Target, a TusA family sulfurtransferase from an FCB group bacterium: MEIKMTLDCKGLSCPMPMMKVAKAMKELNVGEVLEMFGTDPGTKTDLPNWCEKTGNQLIECTDLEGGITKMLIQKA

Starting binder, a nanobody: QVQLQESGGGLVQAGGSLRLSCAASGSTSSIGYMGWYRQAPGKEREQVAGIFDGDFTNYADSVKGRFTISRDNDTVYLQMNSLKPEDTAVYYCAADDLEGSPEDDDYLYWGQGTQVTVSS

Predicted starting complex, target first:
């Protein structure tokens, strides 16, 4: 699986991570994968729902050390 | 370009309610975020509430349970209940569109502001 873009959203609060992900999806082609790192609990809750709403695929949501969450989203 | 126009500010007694409105015009088809910010004299501007993609809302801790944001097309509303003197501020509407790069600094469109004054 090739990651096309990585976003560093550590330290950003809702809605900034969500806005950055939405902007990134506009730059990606179907099948390409976005990697995002964040620390906002609201985004961890909302991003899966946003993927369902928009048809993009949440491939991975992994909790890392330091309160960081890694999320992989594939453009639909 | 996006232009934002706030309305609904005014003077209200503590415990009262106000509803702010903000209408967006111009190139509005890609607006993904709308929100409300406020600035009291001598303080920094702070986020009050935001709504992303119509469904995903967030609030400052100081207003949770009292304020409600909602969006209908290109108009965003802020229902403010149980108002307190510390809510006195100029309230600004803000919007962000999906036209920028995800890696660039965020750019928000701003309204001119509407004064909210809460008296004891």

The site lay mainly on two helical stretches of the target. One presented Met16, Met18 and Met19 beside Lys20 and Lys23, just after the loop holding Cys14 and Pro15; the other presented Asp46, Asn49, Trp50 and Lys53. Residues are numbered sequentially along each chain, without an antibody scheme. All structures and binding effects were predicted from modelled interfaces, not measured.

## Variant 1

Asp104Gly/Asp106Glu altered the binder's CDR3. Asp104 had made a backbone hydrogen bond to target Lys20, while Asp106 paired with that lysine and lay against target Met16. Introducing these edits left predicted affinity about the same, and they were not kept. Gly104 only grazed the lysine, but Glu106 preserved both aspartate contacts, suggesting that either acid could serve.

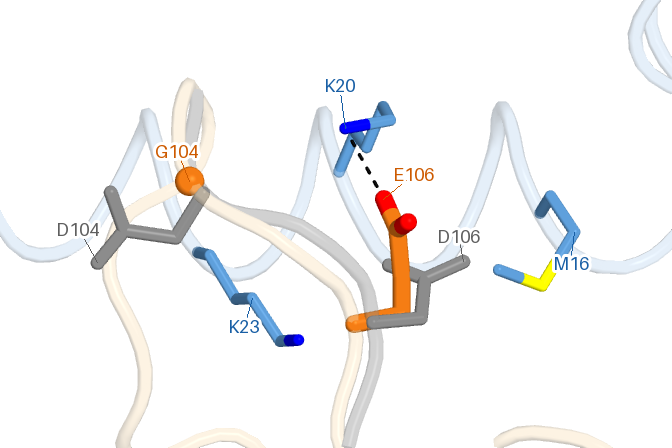
Asp104Gly/Asp106Glu near target Met16, Lys20 and Lys23, with old side chains gray, new ones orange and target residues blue. In every panel, a dashed line is a polar contact in that particular model; only those that persist from model to model count as bonds in the text.

## Variant 2

Phe52Leu/Leu98Ala changed CDR2's Phe52, which covered target Met18, Met19, Ala22 and Trp50, and CDR3's Leu98, which met target Met19 and Lys23. The pair was expected to weaken the complex and was dropped. Leu52 reached only Met18 and Ala22, Ala98 hardly touched the target, and binder Asp53 lost its hydrogen bonds. The smaller side chains probably left hydrophobic surface uncovered.

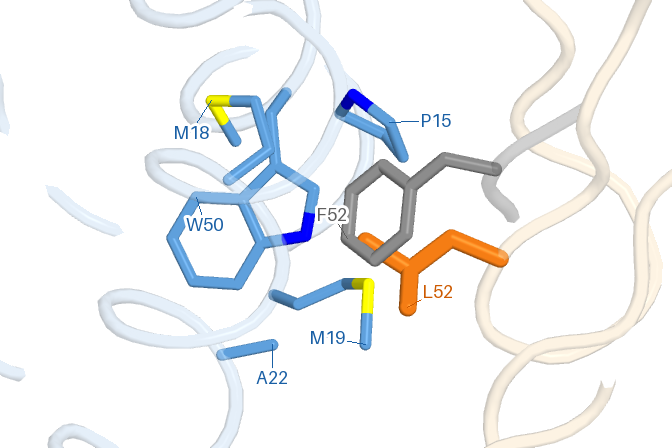
Phe52Leu with target Met18, Met19, Ala22 and Trp50.

## Variant 3

Leu98Tyr/Gly100Leu replaced the same leucine and a CDR3 glycine that brushed target Lys23. Predicted binding was essentially unaffected, so the working design stood. Tyr98 lay along target Ala22, Lys23 and Lys26, while Leu100 found no lasting partner. Gains and losses elsewhere may have cancelled: binder Asp53, for example, exchanged its hydrogen bond to target Trp50 for a salt bridge with Lys26.

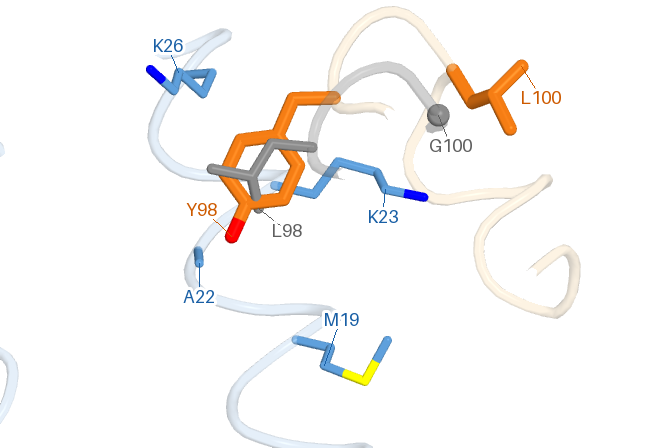
Leu98Tyr/Gly100Leu with target Met19, Ala22, Lys23 and Lys26.

## Variant 4

Tyr33Asn/Phe56Val replaced CDR1's Tyr33, which rested on target Pro15 and Met19, and CDR2's Phe56, which rested on target Asp46, Asn49 and Trp50. Predicted affinity fell sharply, and the edits were discarded. No reliable binding arrangement emerged. Losing two broad rings plausibly removed too much packing, though their shares could not be separated.

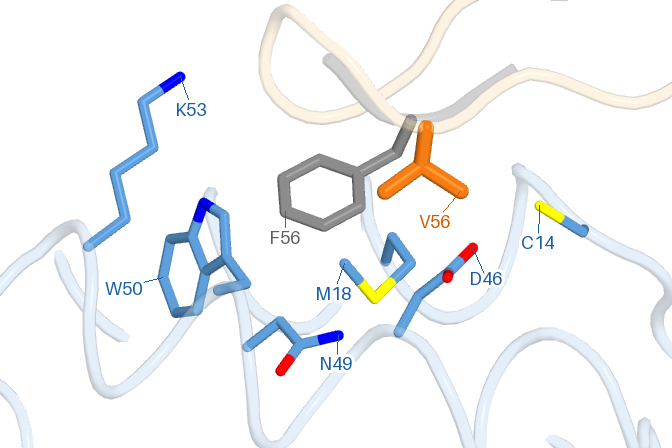
Phe56Val overlaid on the earlier design's pose, near target Asp46, Asn49 and Trp50.

## Variant 5

Asp55Ser/Phe56Ser changed that phenylalanine and its neighbour Asp55, which formed a salt bridge with target Lys53. With these edits, modelled binding weakened, and neither was retained. Ser55 scarcely reached the lysine, and Ser56 hydrogen-bonded to target Asp46. That bond apparently could not replace a charge pair and a ring's packing.

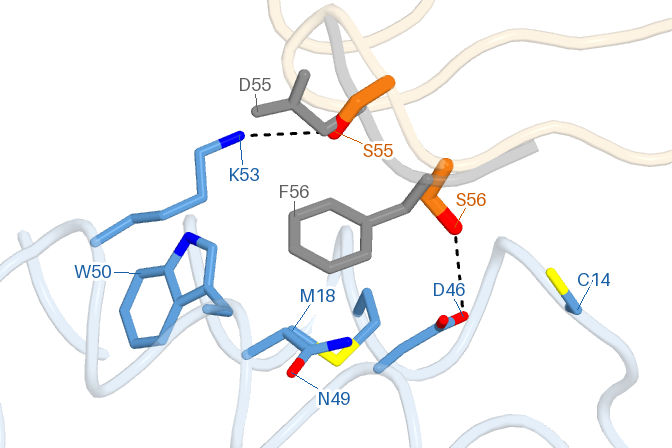
Asp55Ser/Phe56Ser with target Asp46, Asn49, Trp50 and Lys53.

## Variant 6

Asp97Ser/Gly100Ser altered two CDR3 positions: Asp97 had no persistent target contact, and Gly100 skimmed target Lys23. Introducing them raised predicted affinity, making this the working design. Ser100 hydrogen-bonded to Lys23, while Ser97 lightly touched that lysine and target Met19. Binder Tyr33 also gained target Met16, and Phe52 gained target Pro15. The hydroxyl bond and broader packing may both have helped.

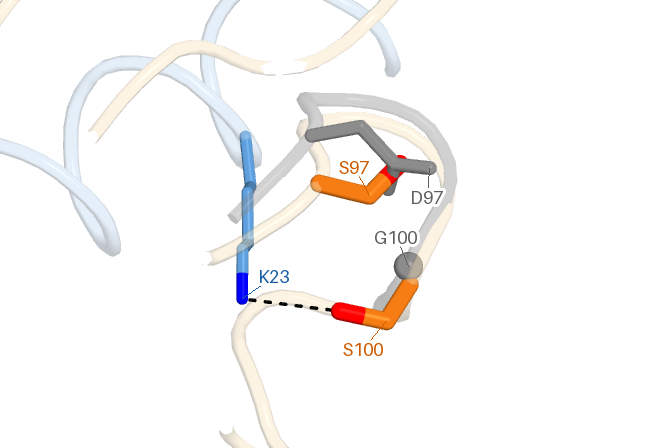
Asp97Ser/Gly100Ser with target Lys23.

## Variant 7

Phe56Asn/Leu98Asp replaced the ring beside target Trp50 and the leucine that now lay on target Met19, Ala22 and Lys26. The pair was expected to weaken the complex greatly and was set aside. The binder could not be placed with confidence. Short polar side chains were probably poor substitutes against these partly hydrophobic surfaces.

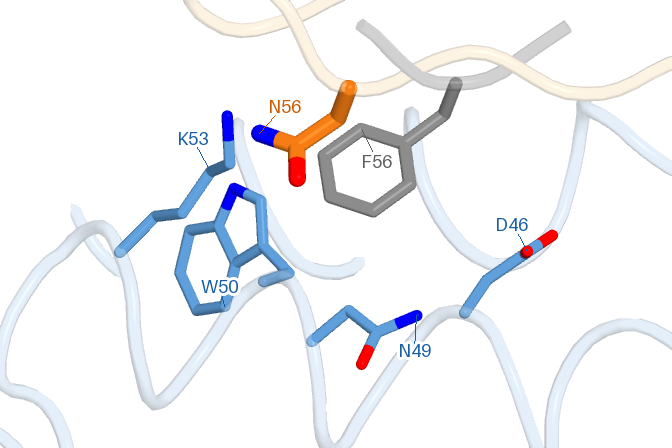
Phe56Asn with target Asp46, Asn49, Trp50 and Lys53.

## Variant 8

Gly32Ile/Asp96Ile changed CDR1's Gly32, at the edge of target Met19, and CDR3's Asp96, which contacted that methionine and paired with target Lys23. Computed binding was greatly diminished, and the working design stayed. The bound arrangement was uncertain. Isoleucine cannot form the salt bridge, and added bulk at position 32 may have crowded the loops.

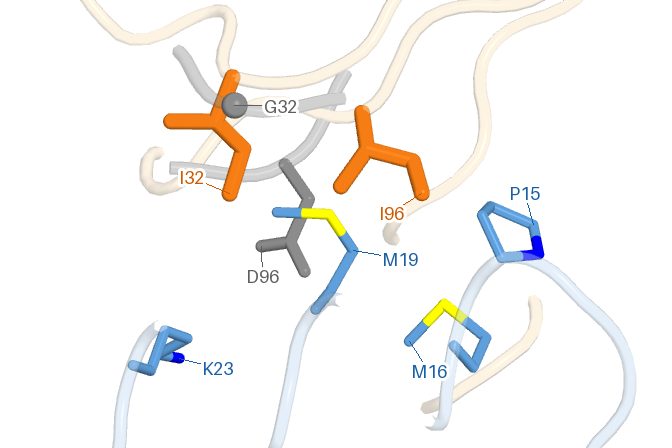
Gly32Ile/Asp96Ile with target Pro15, Met16, Met19 and Lys23.

## Variant 9

Glu103Tyr/Tyr107Pro modified CDR3, where Glu103 just reached target Met5 and Leu7 and Tyr107 had no regular contact. Predicted affinity rose, and both edits were carried forward. Tyr103 settled against those two strand residues and made a backbone hydrogen bond to target Lys20, a bond that binder Asp104 lost. Pro107 met target Met16, and binder Asp105 gained target Leu12. Better coverage of nonpolar side chains was the likely benefit.

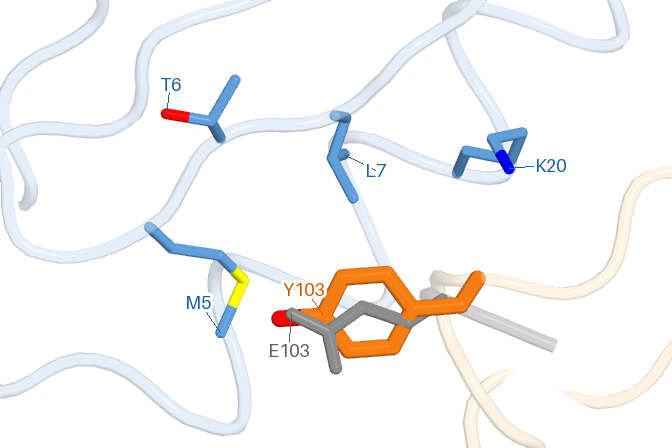
Glu103Tyr with target Met5, Thr6, Leu7 and Lys20.

## Variant 10

Ile51Pro/Ser97Gln changed two peripheral residues: CDR2's Ile51 grazed target Pro15, and Ser97 grazed target Met19 and Lys23. With this pair, predicted binding weakened severely, and it was dropped. No dependable pose was found. Such faint contacts do not explain the loss; proline may have distorted the strand leading to binder Phe52, or glutamine may have been too large.

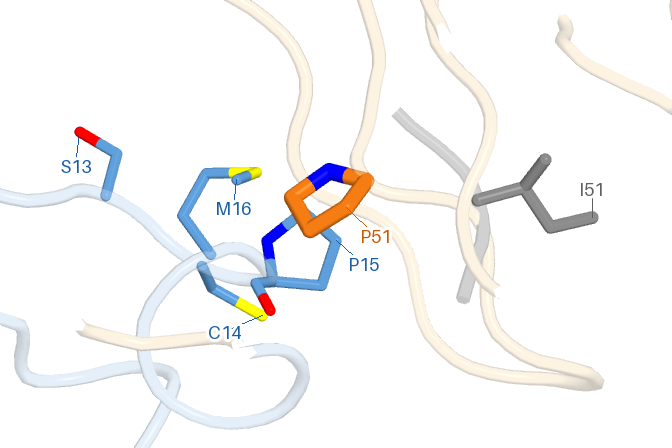
Ile51Pro overlaid on the earlier design's pose, near target Cys14, Pro15 and Met16.

## Variant 11

Asn58Ser/Asp104Arg replaced CDR2's Asn58, which sat against target Cys14 and hydrogen-bonded to its backbone, and Asp104, now only close to target Lys20 and Lys23. Introducing the edits increased predicted affinity, and this became the working design. Ser58 kept both cysteine contacts, and binder framework residue Gln47 added a hydrogen bond to the same backbone. The shorter serine may have made room for it. Arg104 merely brushed Lys20, leaving its contribution unclear.

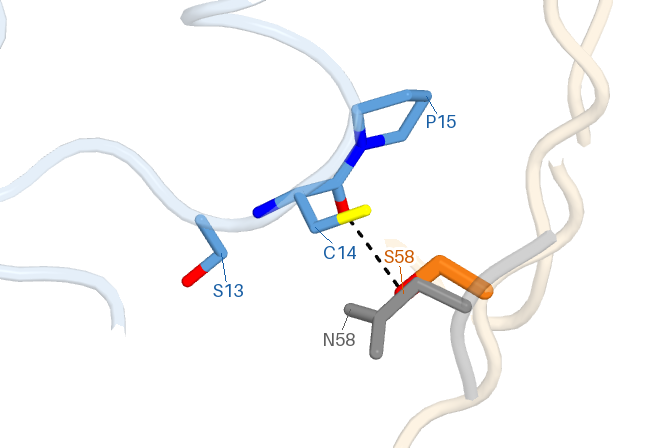
Asn58Ser with target Ser13, Cys14 and Pro15.

## Variant 12

Asp55Trp/Arg104Trp replaced the aspartate paired with target Lys53 and the arginine near target Lys20. These edits were expected to weaken the complex and were not adopted. Trp55 leaned on Lys53, Trp104 made only glancing contacts, and binder Asp53 lost its hydrogen bond to target Trp50. Together with Variant 5, this suggested that position 55 benefited from negative charge.

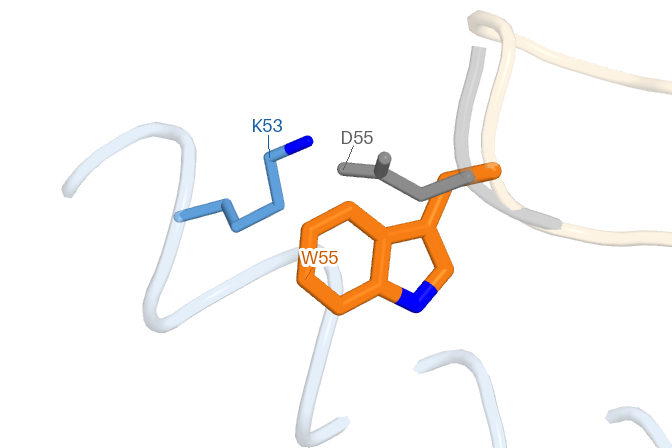
Asp55Trp with target Lys53.

## Variant 13

Phe56Thr/Leu98Lys changed Phe56, which by now spanned target Met18, Asp46, Asn49 and Trp50, and Leu98, still on target Met19, Ala22 and Lys26. Modelled binding was much reduced, so both were discarded. Thr56 retained only Trp50, and Lys98 scarcely met Lys26. Lost packing probably mattered, and a positive charge beside the target's lysines may have added repulsion.

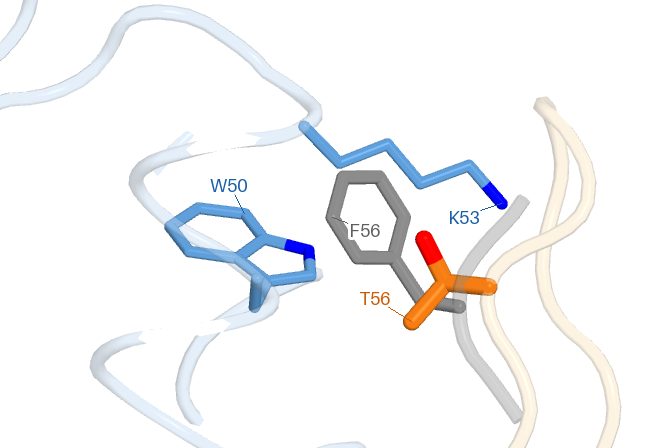
Phe56Thr near target Trp50 and Lys53, with the old binder overlaid on the new pose.

## Variant 14

Ser58Ile/Ser101Pro replaced the serine bonded to target Cys14 and a CDR3 serine whose backbone hydrogen-bonded to target Lys23. Predicted affinity fell steeply, leaving the working design in place. Ile58 pressed against target Cys14, Pro15 and Asp46, while Pro101 only skirted target Lys23 and Glu27. Both hydrogen bonds vanished and binder Tyr33 and Phe52 lost contacts, suggesting that the new packing came with a poorer overall fit.

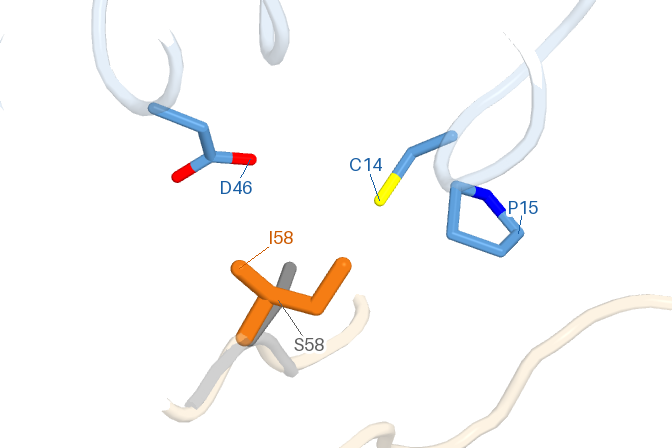
Ser58Ile near target Cys14, Pro15 and Asp46, with the old binder overlaid on the new pose.

## Variant 15

Asp96Leu/Ser101Thr altered two partners of target Lys23: Asp96 supplied a salt bridge and Ser101 a backbone hydrogen bond. With these edits, computed binding weakened greatly, and neither was kept. Leu96 lay on target Met16 and Met19, but Thr101 had no stable contact. As Variant 8 also suggested, hydrophobic bulk at position 96 seemed a poor exchange for the charge pair.

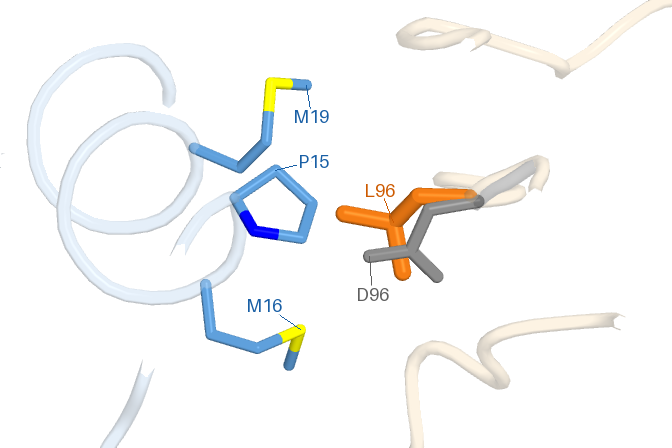
Asp96Leu near target Pro15, Met16 and Met19, with the old binder overlaid on the new pose.

## Variant 16

Phe52Asp/Asp53Gly changed Phe52, nestled among target Pro15, Met18, Met19, Ala22 and Trp50, and Asp53, which hydrogen-bonded to target Trp50 and paired with Lys53. Introducing them sharply lowered predicted affinity, and they were dropped. The model offered no trustworthy pose. Burying a carboxylate in a hydrophobic patch would probably be costly, and glycine could supply neither side-chain bond.

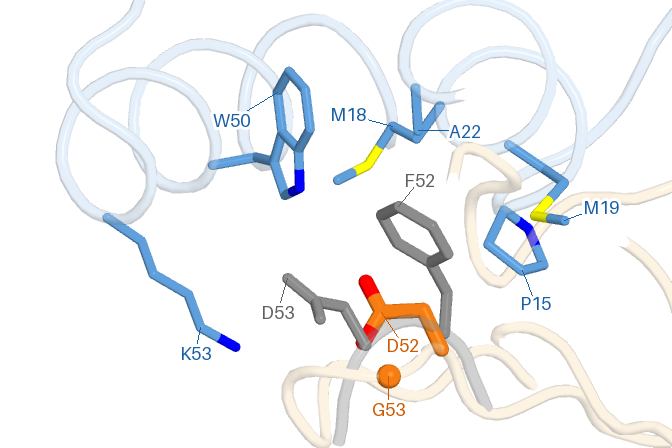
Phe52Asp/Asp53Gly overlaid on the earlier design's pose, near target Met18, Met19, Trp50 and Lys53.

## Variant 17

Asp53Glu/Thr57Pro changed the same aspartate and CDR2's Thr57, which had no sustained target contact. The pair was expected to leave the complex about as stable and was not carried forward. Glu53 kept the hydrogen bond to target Trp50 but lost the bonds to Lys53, while Pro57 made no lasting contact. The aspartate's link to that lysine thus seemed dispensable here, perhaps because binder Asp55 also paired with it.

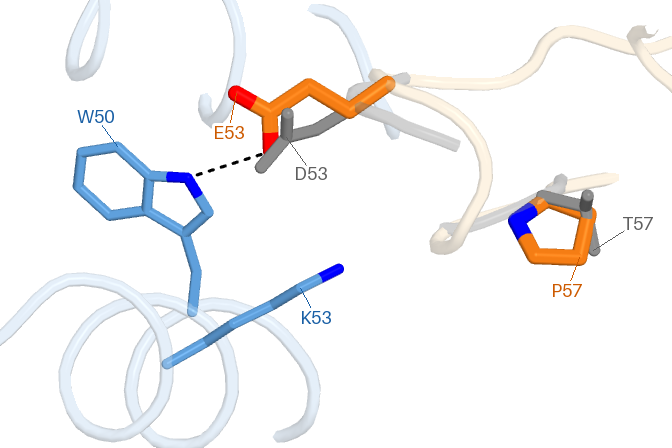
Asp53Glu/Thr57Pro with target Trp50 and Lys53.

## The final design

Variant 11 was the best overall, combining Asn58Ser/Asp97Ser/Gly100Ser/Glu103Tyr/Asp104Arg/Tyr107Pro. It was predicted to bind far better than the start, with a confidently modelled interface.

Final sequence: QVQLQESGGGLVQAGGSLRLSCAASGSTSSIGYMGWYRQAPGKEREQVAGIFDGDFTSYADSVKGRFTISRDNDTVYLQMNSLKPEDTAVYYCAADSLESSPYRDDPLYWGQGTQVTVSS

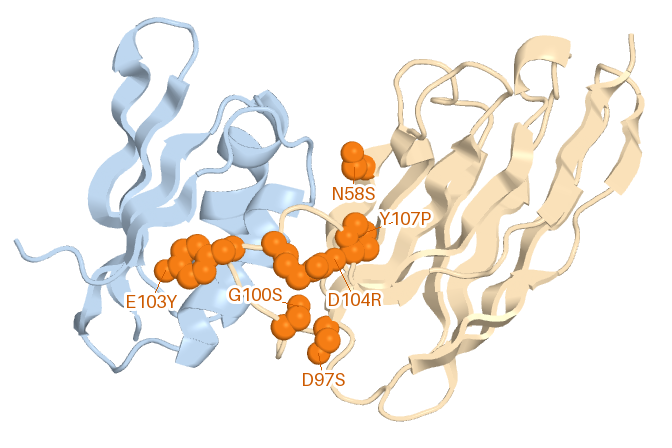
The final complex, with the target pale blue, the binder pale orange and side chains that differ from the start as orange spheres.

## What this target wants

Because edits came in pairs, each positional preference is an inference. The predictions favored aromatic rings at binder positions 33, 52 and 56 over the target surface around Pro15, Met18, Met19 and Trp50, and a sizeable uncharged residue at 98, either leucine or tyrosine. They also favored extending CDR3's nonpolar contact, with binder Tyr103 on target Leu7 and binder Pro107 on target Met16.

Around that packing, they favored acids at binder 55 and 96, facing target Lys53 and Lys23, and either acid at 53 to bond with target Trp50. Binder Asp105 supplied the final salt bridge to target Lys20. Small polar side chains suited binder 58, beside the backbone of target Cys14, and 100 and 101, beside target Lys23.

The predictions disfavored shrinking the aromatic residues, putting charge at 52 or 98, and trading the polar bonds at 55, 58 or 96 for hydrophobic bulk. Proline depended on its setting: it appeared in tolerated or improved variants at 57 and 107, but in much poorer ones at 51 and 101.